The target was a CheW-like domain-containing protein from Paenibacillaceae.

Target sequence: MKNYIVLGLNGEKYALSISEIQEIIKVQPITEVPCDKPFVKGVINLRGRIVPVIGLSARFGAEEAEQGPSARIVIVSSEADDIGIGVDSVDQVASFDEILPPAADNSAVASRDYLAGIGKLGDRLVSILDLKAVLGLRGEL

Starting minibinder sequence: NEEEEFEEDLEAFFGIVDIFMSIYDELKELLRNGKLSGETREKYEKLKEQIMRRIQEIKKKFYKKHPPPFEELKKELEEQ

Co-folded model of the target and the binder:
């Protein structure tokens, strides 16, 4: 059984597989450093280790929402290193009733490149993120 | 297959390196151009060094998993 974490972002819901998440932390001061990658918010010091933090809205080409009290940093692990993803909220753990292919319609064009699928949770649909695509590892060859 | 895994790892490892290099370059410019005071300057110098270490560690891990052709040939010669 696969479990997902449901994330809030700009009033929409997204999901990541729990297997990809190292930990979820409360927002802490991010050392903001200007970067030629607009989705990079800066770095944090996580127990003595520098971890870059990206803004998920900016990664999708949208403006970042003002940081609220529910904001979290989701630390994801890749084989290469850890990365923090800033989200507006972490809502719940979910086990989807079924997982559908990413929608083929044009209503979510910008974010479709970053989707692995659509999770059905009761009468709701939740976009499942393709973490590899989100982290900027797309094949722009 | 091995070529597909190499391409996937190349994207993963060097995508993250690219992020760190972008931050490193900005810190380097701030330290060069900025009128940074002692405590702030020391913080940014330390951060720059920490980021370069992370870059080096990530590259080392990648090349340990995917040795360059020269290194692989060198191993074969030593094996006989």
């Amino acid at each position: 059984m696969k479990n997902y974490i449901v994330l809030g972002l700009n009033g929409e819901k997204y999901a990541l597989s729990i297997s990809e998440i190292q930990e979820i932390i409360k927002v802490q001061p991010i050392t903001e450093v200007p970067c030629d990658k607009p989705f990079v918010k800066g770095v944090i010091n996580l127990r003595g280790r520098i971890v870059p933090v990206i803004g998920l809205s900016a990664r999708f080409g949208a403006e970042e929402a003002e940081q609220g009290p529910s904001a979290r940093i989701v630390i994801v692990s890749s084989e290469a290193d850890d990365i923090g993803i800033g989200v507006d909220s972490v809502d719940q753990v979910a086990s989807f009733d079924e997982i559908l292919p990413p929608a083929a319609d044009n209503s979510a064009v910008a974010s479709r490149d970053y989707l692995a699928g659509i999770g059905k949770l009761g009468d709701r649909l939740v976009s499942i993120l393709d973490l590899k695509a989100v982290l900027g590892l797309r094949g722009e060859l | 297959n091995e070529e597909e895994e190499f391409e996937e790892d190349l994207e993963a490892f060097f995508g993250i390196v690219d992020i760190f290099m972008s931050i490193y370059d900005e810190l380097k410019e701030l330290l060069r151009n900025g009128k940074l005071s002692g405590e702030t300057r020391e913080k940014y110098e330390k951060l720059k060094e920490q980021i370069m270490r992370r870059i080096q560690e990530i590259k080392k891990k990648f090349y340990k998993k995917h040795p360059p052709p020269f290194e692989e040939l060198k191993k074969e010669l030593e094996e006989q």

All structures and binding outcomes described here were predicted by computation, and none was measured.

## Variant 1: I19F

In the binder's first helix, Ile19 rested against the target's Lys37, Val40 and Pro52. With I19F, predicted affinity fell, and no reliable binding pose emerged. A rigid aromatic ring probably fitted poorly into the space that isoleucine had filled. The starting design was retained.

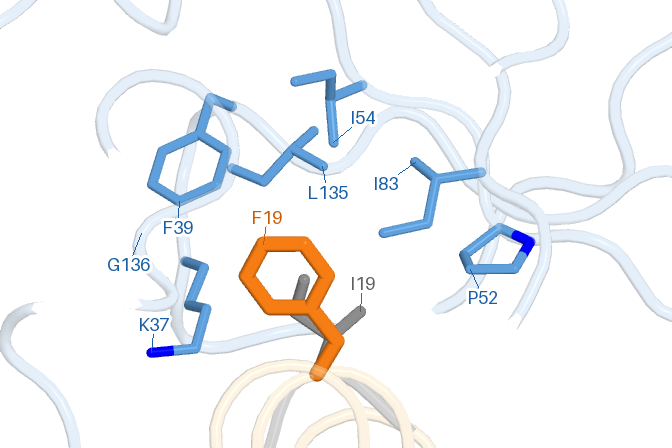
Mutation I19F near the target's Lys37, Pro52 and Ile54, with the old side chain in gray, the new one in orange and target residues in blue. Only one of the repeated predictions is pictured each time, with dashes for its possible hydrogen bonds; a bond that most other predictions lack is treated as absent in the text.

## Variant 2: S22D, R54E

Binder Ser22 hydrogen-bonded to target Asp36, while Arg54, in the second helix, formed a salt bridge with target Asp81 close to the like-charged Arg49. Together, S22D and R54E were predicted to be tolerated, without enough benefit to be kept. Asp22 paired with target Lys37 but lay near Asp36. Glu54 paired with target Arg49 and hydrogen-bonded to the Ile50 backbone, but lay near Asp81. At both sites, attraction and repulsion may have roughly cancelled.

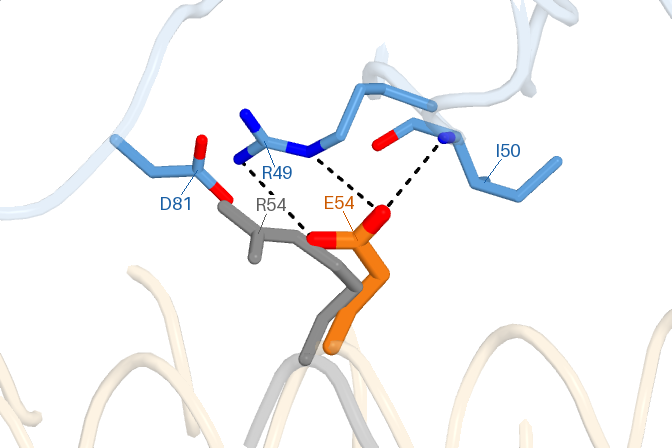
Mutation R54E with the target's Arg49, Ile50 and Asp81.

## Variant 3: F13W, I16E, I51V, R54L

Binder Phe13 contacted target Ala80, and Ile16 lay against Ala80, Asp81 and Ile83. Binder Ile51 grazed target Ile50, and Arg54 paired with Asp81. The four mutations were predicted to be damaging and were dropped. The complex could not be modelled with confidence. A new negative charge beside target Asp81 and the removal of a salt bridge were plausible causes, but no mutation was isolated.

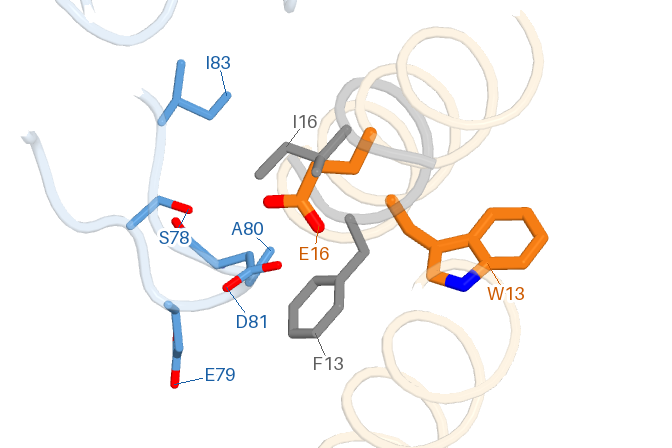
Mutations I16E and F13W, overlaid on the earlier design's pose, with the target's Glu79, Ala80, Asp81 and Ile83.

## Variant 4: E11A, I16V

These mutations shortened two side chains in the first helix: Glu11, which only brushed target Arg138, and Ile16, which contacted target Ala80, Asp81 and Ile83. Predicted affinity rose sharply, making this the best design so far. Ala11 settled against target Arg138, and Val16 against Ala80 and Leu137. Farther along, binder Ser22 and Glu26 gained contacts with the target loop spanning Val33 to Lys37. Smaller side chains may have let the helix seat more closely, although their separate contributions were unknown.

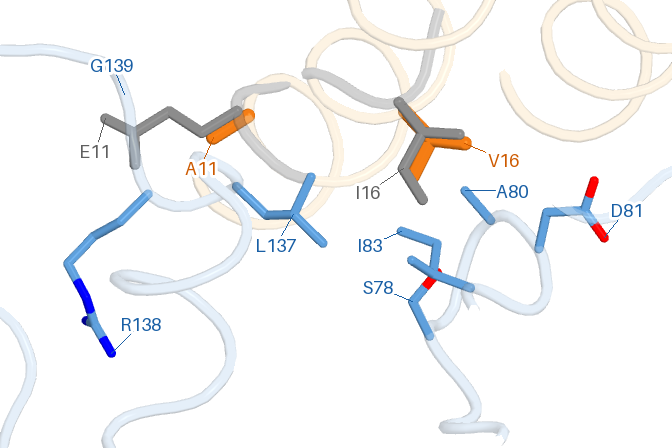
Mutations I16V and E11A with the target's Ala80, Ile83, Leu137 and Arg138.

## Variant 5: G15I

Binder Gly15, in the first helix, made only slight contact with target Gly136 and Leu137. G15I was predicted to be severely damaging and was rejected. No dependable pose remained, suggesting that the helix passed too close to this target loop to admit a branched side chain.

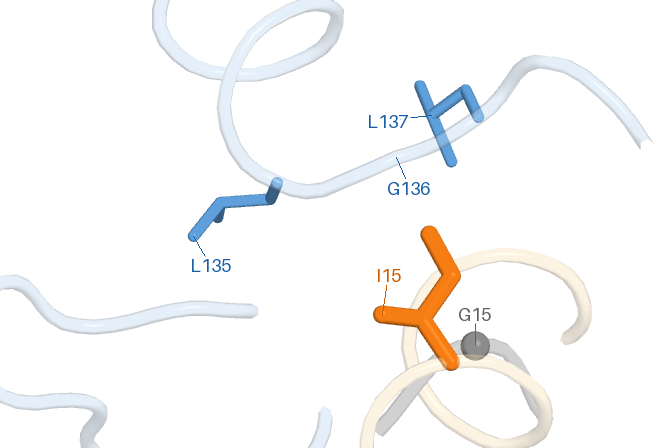
Mutation G15I with the target's Leu135, Gly136 and Leu137.

## Variant 6: A12E, I23A, G34S, Q50E

Binder Ala12 lightly touched target Ala80 and Leu137, and Ile23 nestled among target Val33, Val40 and Val43. Binder Gly34, in a loop, had no consistent partner, while Gln50 contacted target Ile50. Predicted affinity fell steeply, and the set was discarded. Glu12 gained hydrogen bonds to target Ser78 and the Glu79 backbone, Glu50 kept its contact, and Ser34 remained unengaged. Ala23, however, scarcely reached target Val43. The vacated hydrophobic patch was a likely, though unproven, cause.

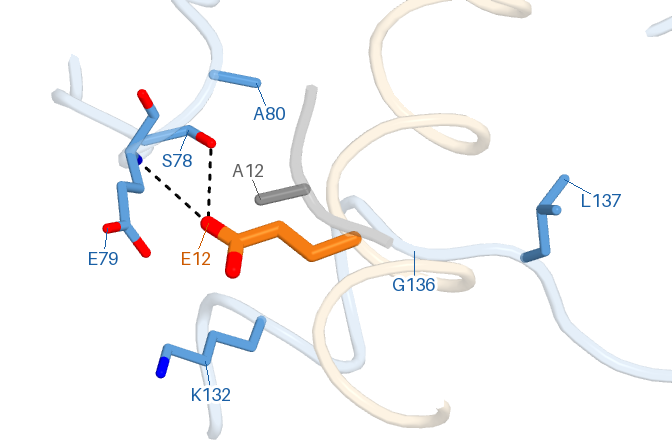
Mutation A12E with the target's Ser78, Glu79 and Lys132.

## Variant 7: A12E

A12E was next made alone, replacing the alanine that skimmed target Ala80 and Leu137. It was predicted to be advantageous, and Glu12 joined the best design so far. The glutamate hydrogen-bonded to target Ser78 and the Glu79 backbone and leaned on Lys132, apparently outweighing the nearby negative charge of Glu79. Binder Val16, Ile19 and Phe20 also gained contacts. This placed the loss in variant 6 with one or more of the accompanying mutations.

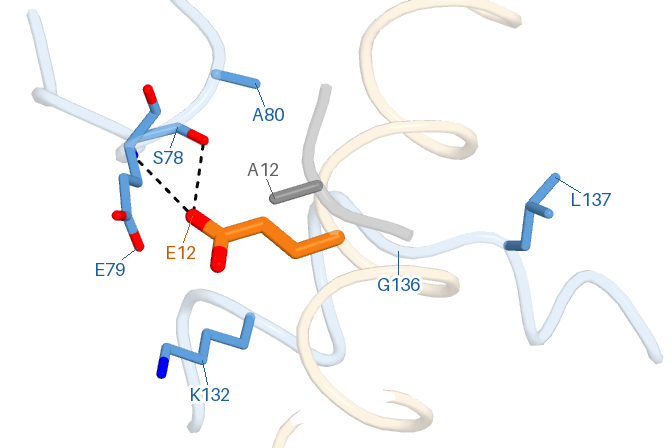
Mutation A12E with the target's Ser78, Glu79, Ala80 and Lys132.

## Variant 8: F13Y

F13Y added a hydroxyl to the binder ring lying on target Glu79 and Ala80. Predicted affinity was essentially unchanged, and the mutation was not adopted. Tyr13 touched the same residues without forming a hydrogen bond, so the ring probably did the work in both cases.

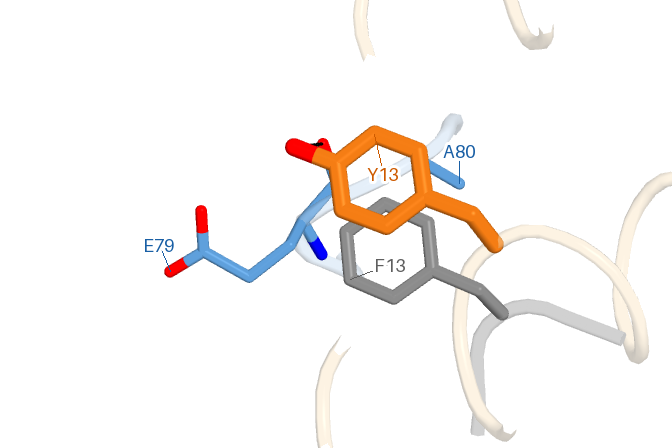
Mutation F13Y with the target's Glu79 and Ala80.

## Variant 9: I23Y

Binder Ile23 was surrounded by the target's Val33, Cys35, Val40, Val43 and Pro52. I23Y brought a large fall in predicted affinity and was set aside. No convincing pose was found. Tyrosine was probably too bulky and polar for this hydrophobic site, which alanine had seemed too small to fill.

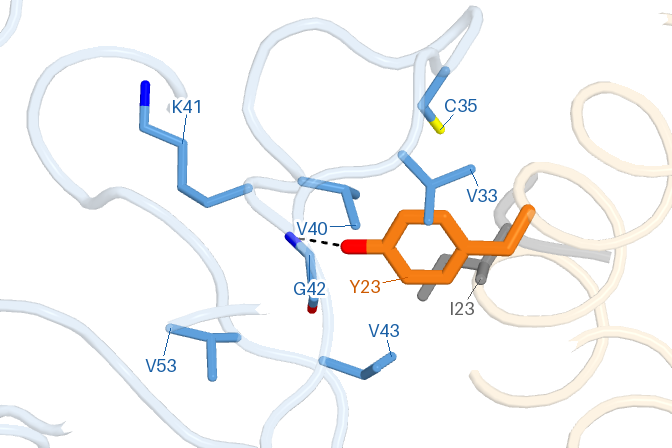
Mutation I23Y with the target's Val33, Cys35, Val40 and Val43.

## Variant 10: F13H, E26M, L27V, K61P

Binder Phe13 lay on target Glu79 and Ala80, Glu26 on Val33 and Pro34, and Leu27 on Val33. In the second helix, Lys61 hydrogen-bonded to the backbone of target Ala80. The combination was predicted to be highly damaging and was not kept. His13 retained only target Ala80, Met26 added Cys35, Val27 stayed on Val33, and Pro61 lost steady contact. Proline could also have distorted the helix, but its effect was not separated from the others.

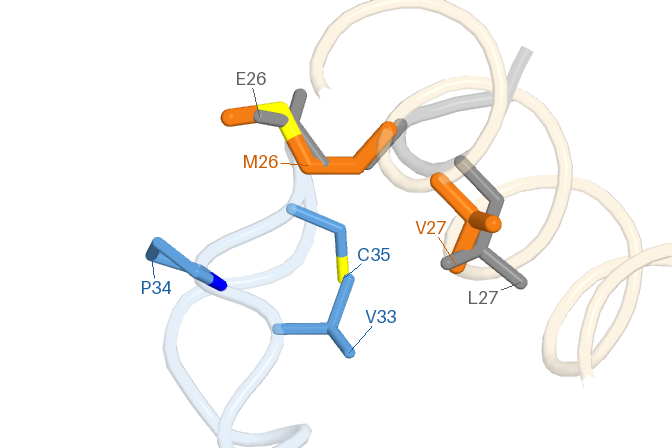
Mutations E26M and L27V with the target's Val33, Pro34 and Cys35.

## Variant 11: F13Y, F14I, E26G, L27F

All four mutations lay in the first helix. Binder Phe13 contacted target Glu79 and Ala80, Phe14 contacted Leu137, Glu26 contacted Val33 and Pro34, and Leu27 contacted Val33. Predicted affinity rose, and all four entered the best design so far.

Tyr13 now hydrogen-bonded to the backbone of target Glu79. Ile14 engaged the target's C-terminal Leu137, Gly139, Glu140 and Leu141, while Phe27 spread across Thr31, Val33 and Val43. Gly26 gave up most of its contact. Broader packing at positions 14 and 27 may have explained the gain. F13Y alone had been neutral, though it could have contributed in this setting.

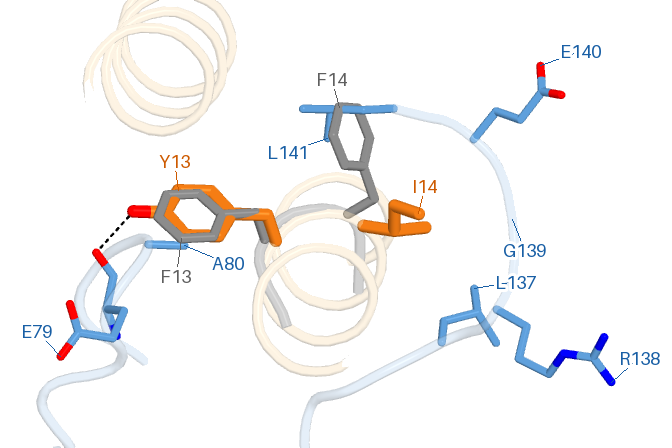
Mutations F14I and F13Y with the target's Glu79, Ala80, Leu137 and Leu141.

## Variant 12: E12A, I14V, D18R, F27L

Binder Glu12 hydrogen-bonded to target Ser78 and Glu79, Ile14 held the target's C-terminal segment, Asp18 formed a salt bridge with Lys37, and Phe27 covered Thr31, Val33 and Val43. With these four replaced, predicted affinity fell, so the previous design stood. Ala12 lost the hydrogen bonds, Val14 had no stable contact, Arg18 merely grazed target Glu140, and Leu27 touched only Val33. Any of these losses could have mattered, although variant 7 had independently favored glutamate over alanine at position 12.

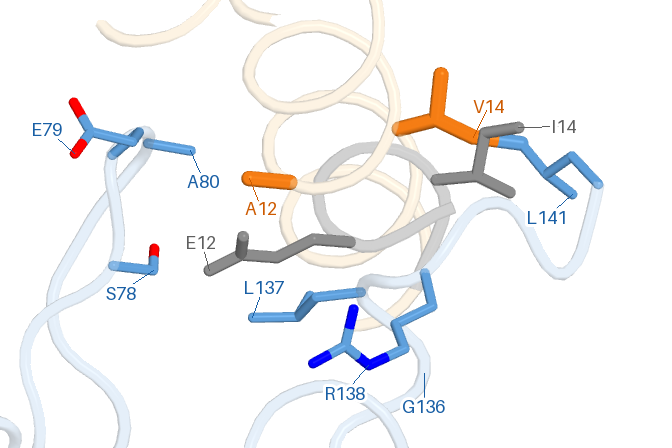
Mutations E12A and I14V with the target's Ser78, Glu79, Leu137 and Leu141.

## Variant 13: E8A

Binder Glu8, early in the first helix, had no persistent target contact. E8A left predicted affinity about level and was not carried forward. Ala8 was equally unengaged, consistent with a position outside the interface.

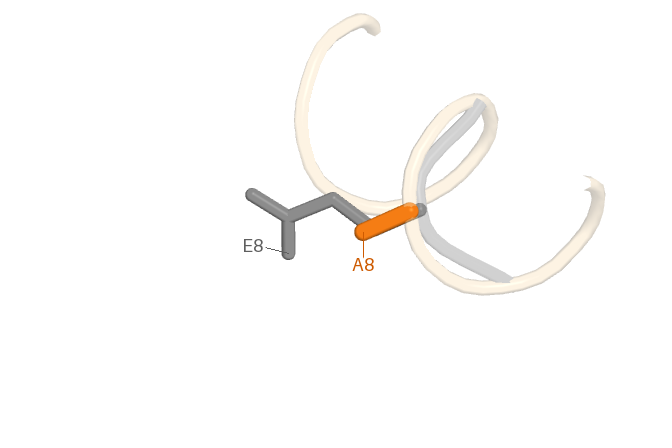
Mutation E8A, with no target residue near enough to be drawn.

## Variant 14: K28L

Binder Lys28, late in the same helix, also lacked a regular target partner. K28L was predicted to be tolerated, and the best design so far stayed the same. Leu28 made no lasting contact either, so its hydrophobic surface presumably had nothing on the target to cover.

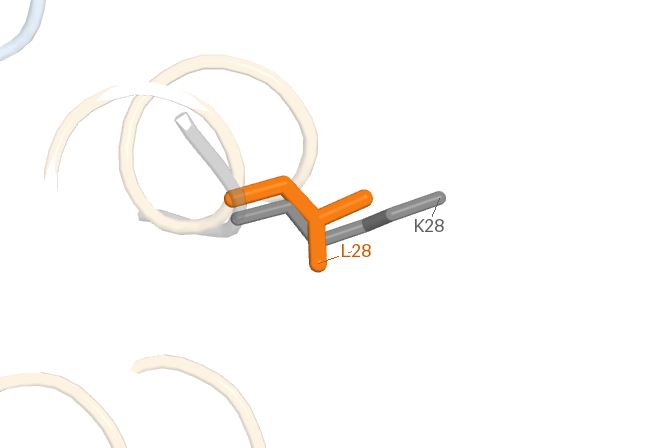
Mutation K28L, with no target residue within drawing range.

## Variant 15: I19Q, E29M, L47W, F62V

Binder Ile19 sat on target Pro52, Ile54 and Ile83, and Glu29 on Pro34. From the second helix, Leu47 touched target Ile50 and Phe62 touched Leu141. Predicted affinity fell markedly, and the variant was rejected. Its pose was too uncertain to assign contacts. A polar glutamine on a hydrophobic patch was one plausible cause, as were the size changes at positions 47 and 62.

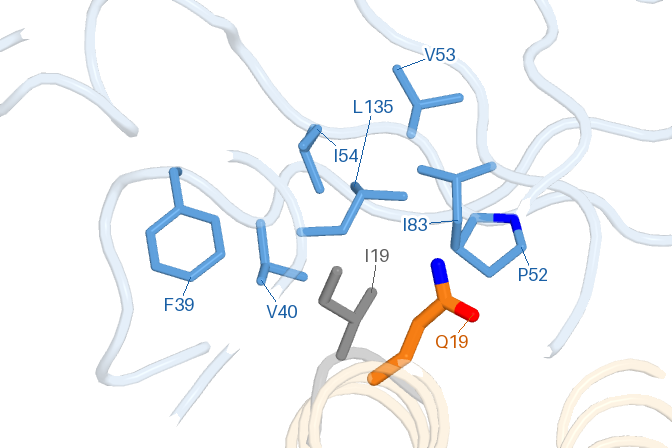
Mutation I19Q, overlaid on the earlier design's pose, with the target's Pro52, Ile54 and Ile83.

## Variant 16: F20Y

Binder Phe20, midway along the first helix, rested on target Pro52, Asp81 and Ile83. Predicted affinity held steady with F20Y, and phenylalanine was retained. Tyr20 hydrogen-bonded to target Asp81 but no longer contacted Ile83, suggesting an even trade of packing for a polar bond.

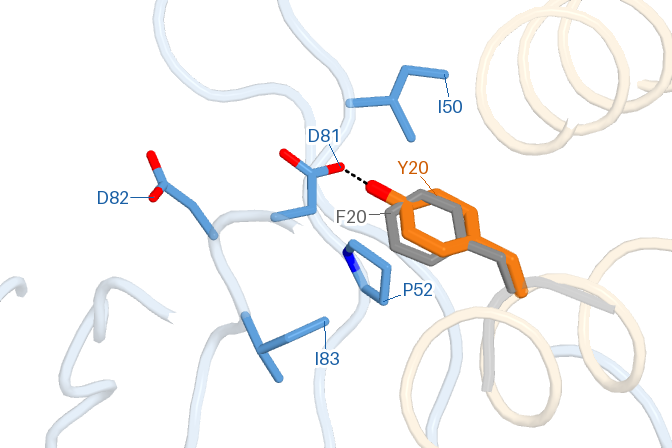
Mutation F20Y with the target's Pro52, Asp81 and Ile83.

## Variant 17: E29Q

E29Q removed the charge from a binder side chain lying against target Pro34. It was predicted to be tolerated but offered no clear gain and was not kept. Gln29 made the same contact, which probably depended little on charge.

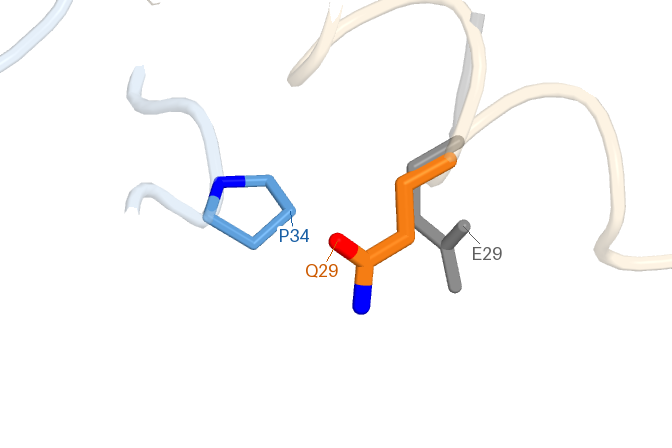
Mutation E29Q with the target's Pro34.

## Variant 18: I58L

Binder Ile58, in the second helix, contacted target Ala80 and Asp81. I58L was predicted to be damaging, and isoleucine remained. Leu58 touched the same residues, so its own contacts did not explain the result. Binder Tyr13, however, lost its hold on target Glu79 and Ala80, suggesting that the different branching disturbed the fit around this loop.

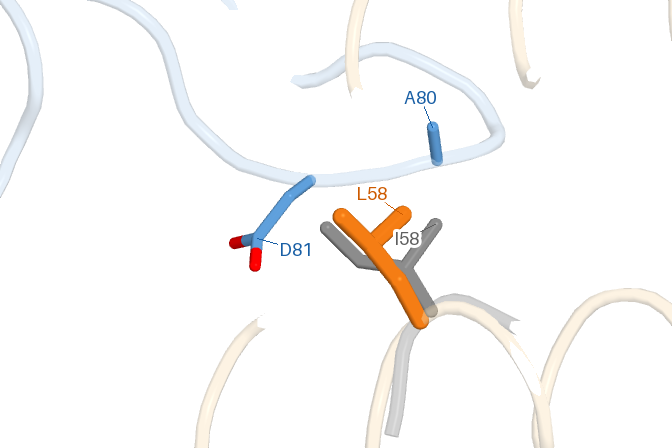
Mutation I58L with the target's Ala80 and Asp81.

## The final design

Variant 11 was the best overall, with a confidently modelled interface and much higher predicted affinity than the start. It carried E11A, A12E, F13Y, F14I, I16V, E26G and L27F.

Final sequence: NEEEEFEEDLAEYIGVVDIFMSIYDGFKELLRNGKLSGETREKYEKLKEQIMRRIQEIKKKFYKKHPPPFEELKKELEEQ

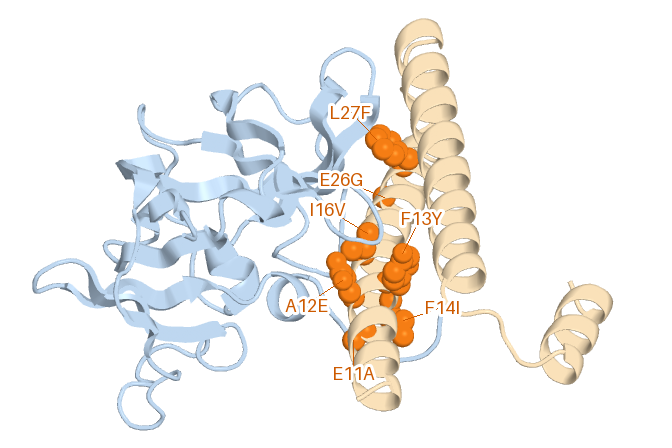
The final complex, with the target in pale blue, the binder in pale orange and side chains that differ from the start as orange spheres.

## What the predictions favored

The predictions favored a closely seated first helix with a hydrophobic face. Medium-sized aliphatic side chains suited binder positions 19 and 23, where isoleucines covered the target's Pro52, Ile54, Ile83, Val40 and Val43. Glycine suited position 15, and the small Ala11 and Val16 were beneficial as a pair. Either phenylalanine or tyrosine served at positions 13 and 20. Ile14 and Phe27 extended the packing toward target Leu141 and Thr31, respectively, although neither was tested alone.

Among polar contacts, the best supported was binder Glu12, hydrogen-bonded to target Ser78 and the Glu79 backbone. Binder Asp18 paired with target Lys37, while Arg54, Lys61 and Lys65 engaged the acidic target loop from Glu79 to Asp81, where isoleucine was preferred to leucine at binder position 58.

The predictions argued against a bulky side chain at binder position 15 and aromatic rings at 19 or 23. Evidence from combined mutations also cautioned against a polar residue at 19, an acid at 16, alanine at 23 and proline at 61. The substitutions tried singly at positions 8, 28 and 29 made little predicted difference.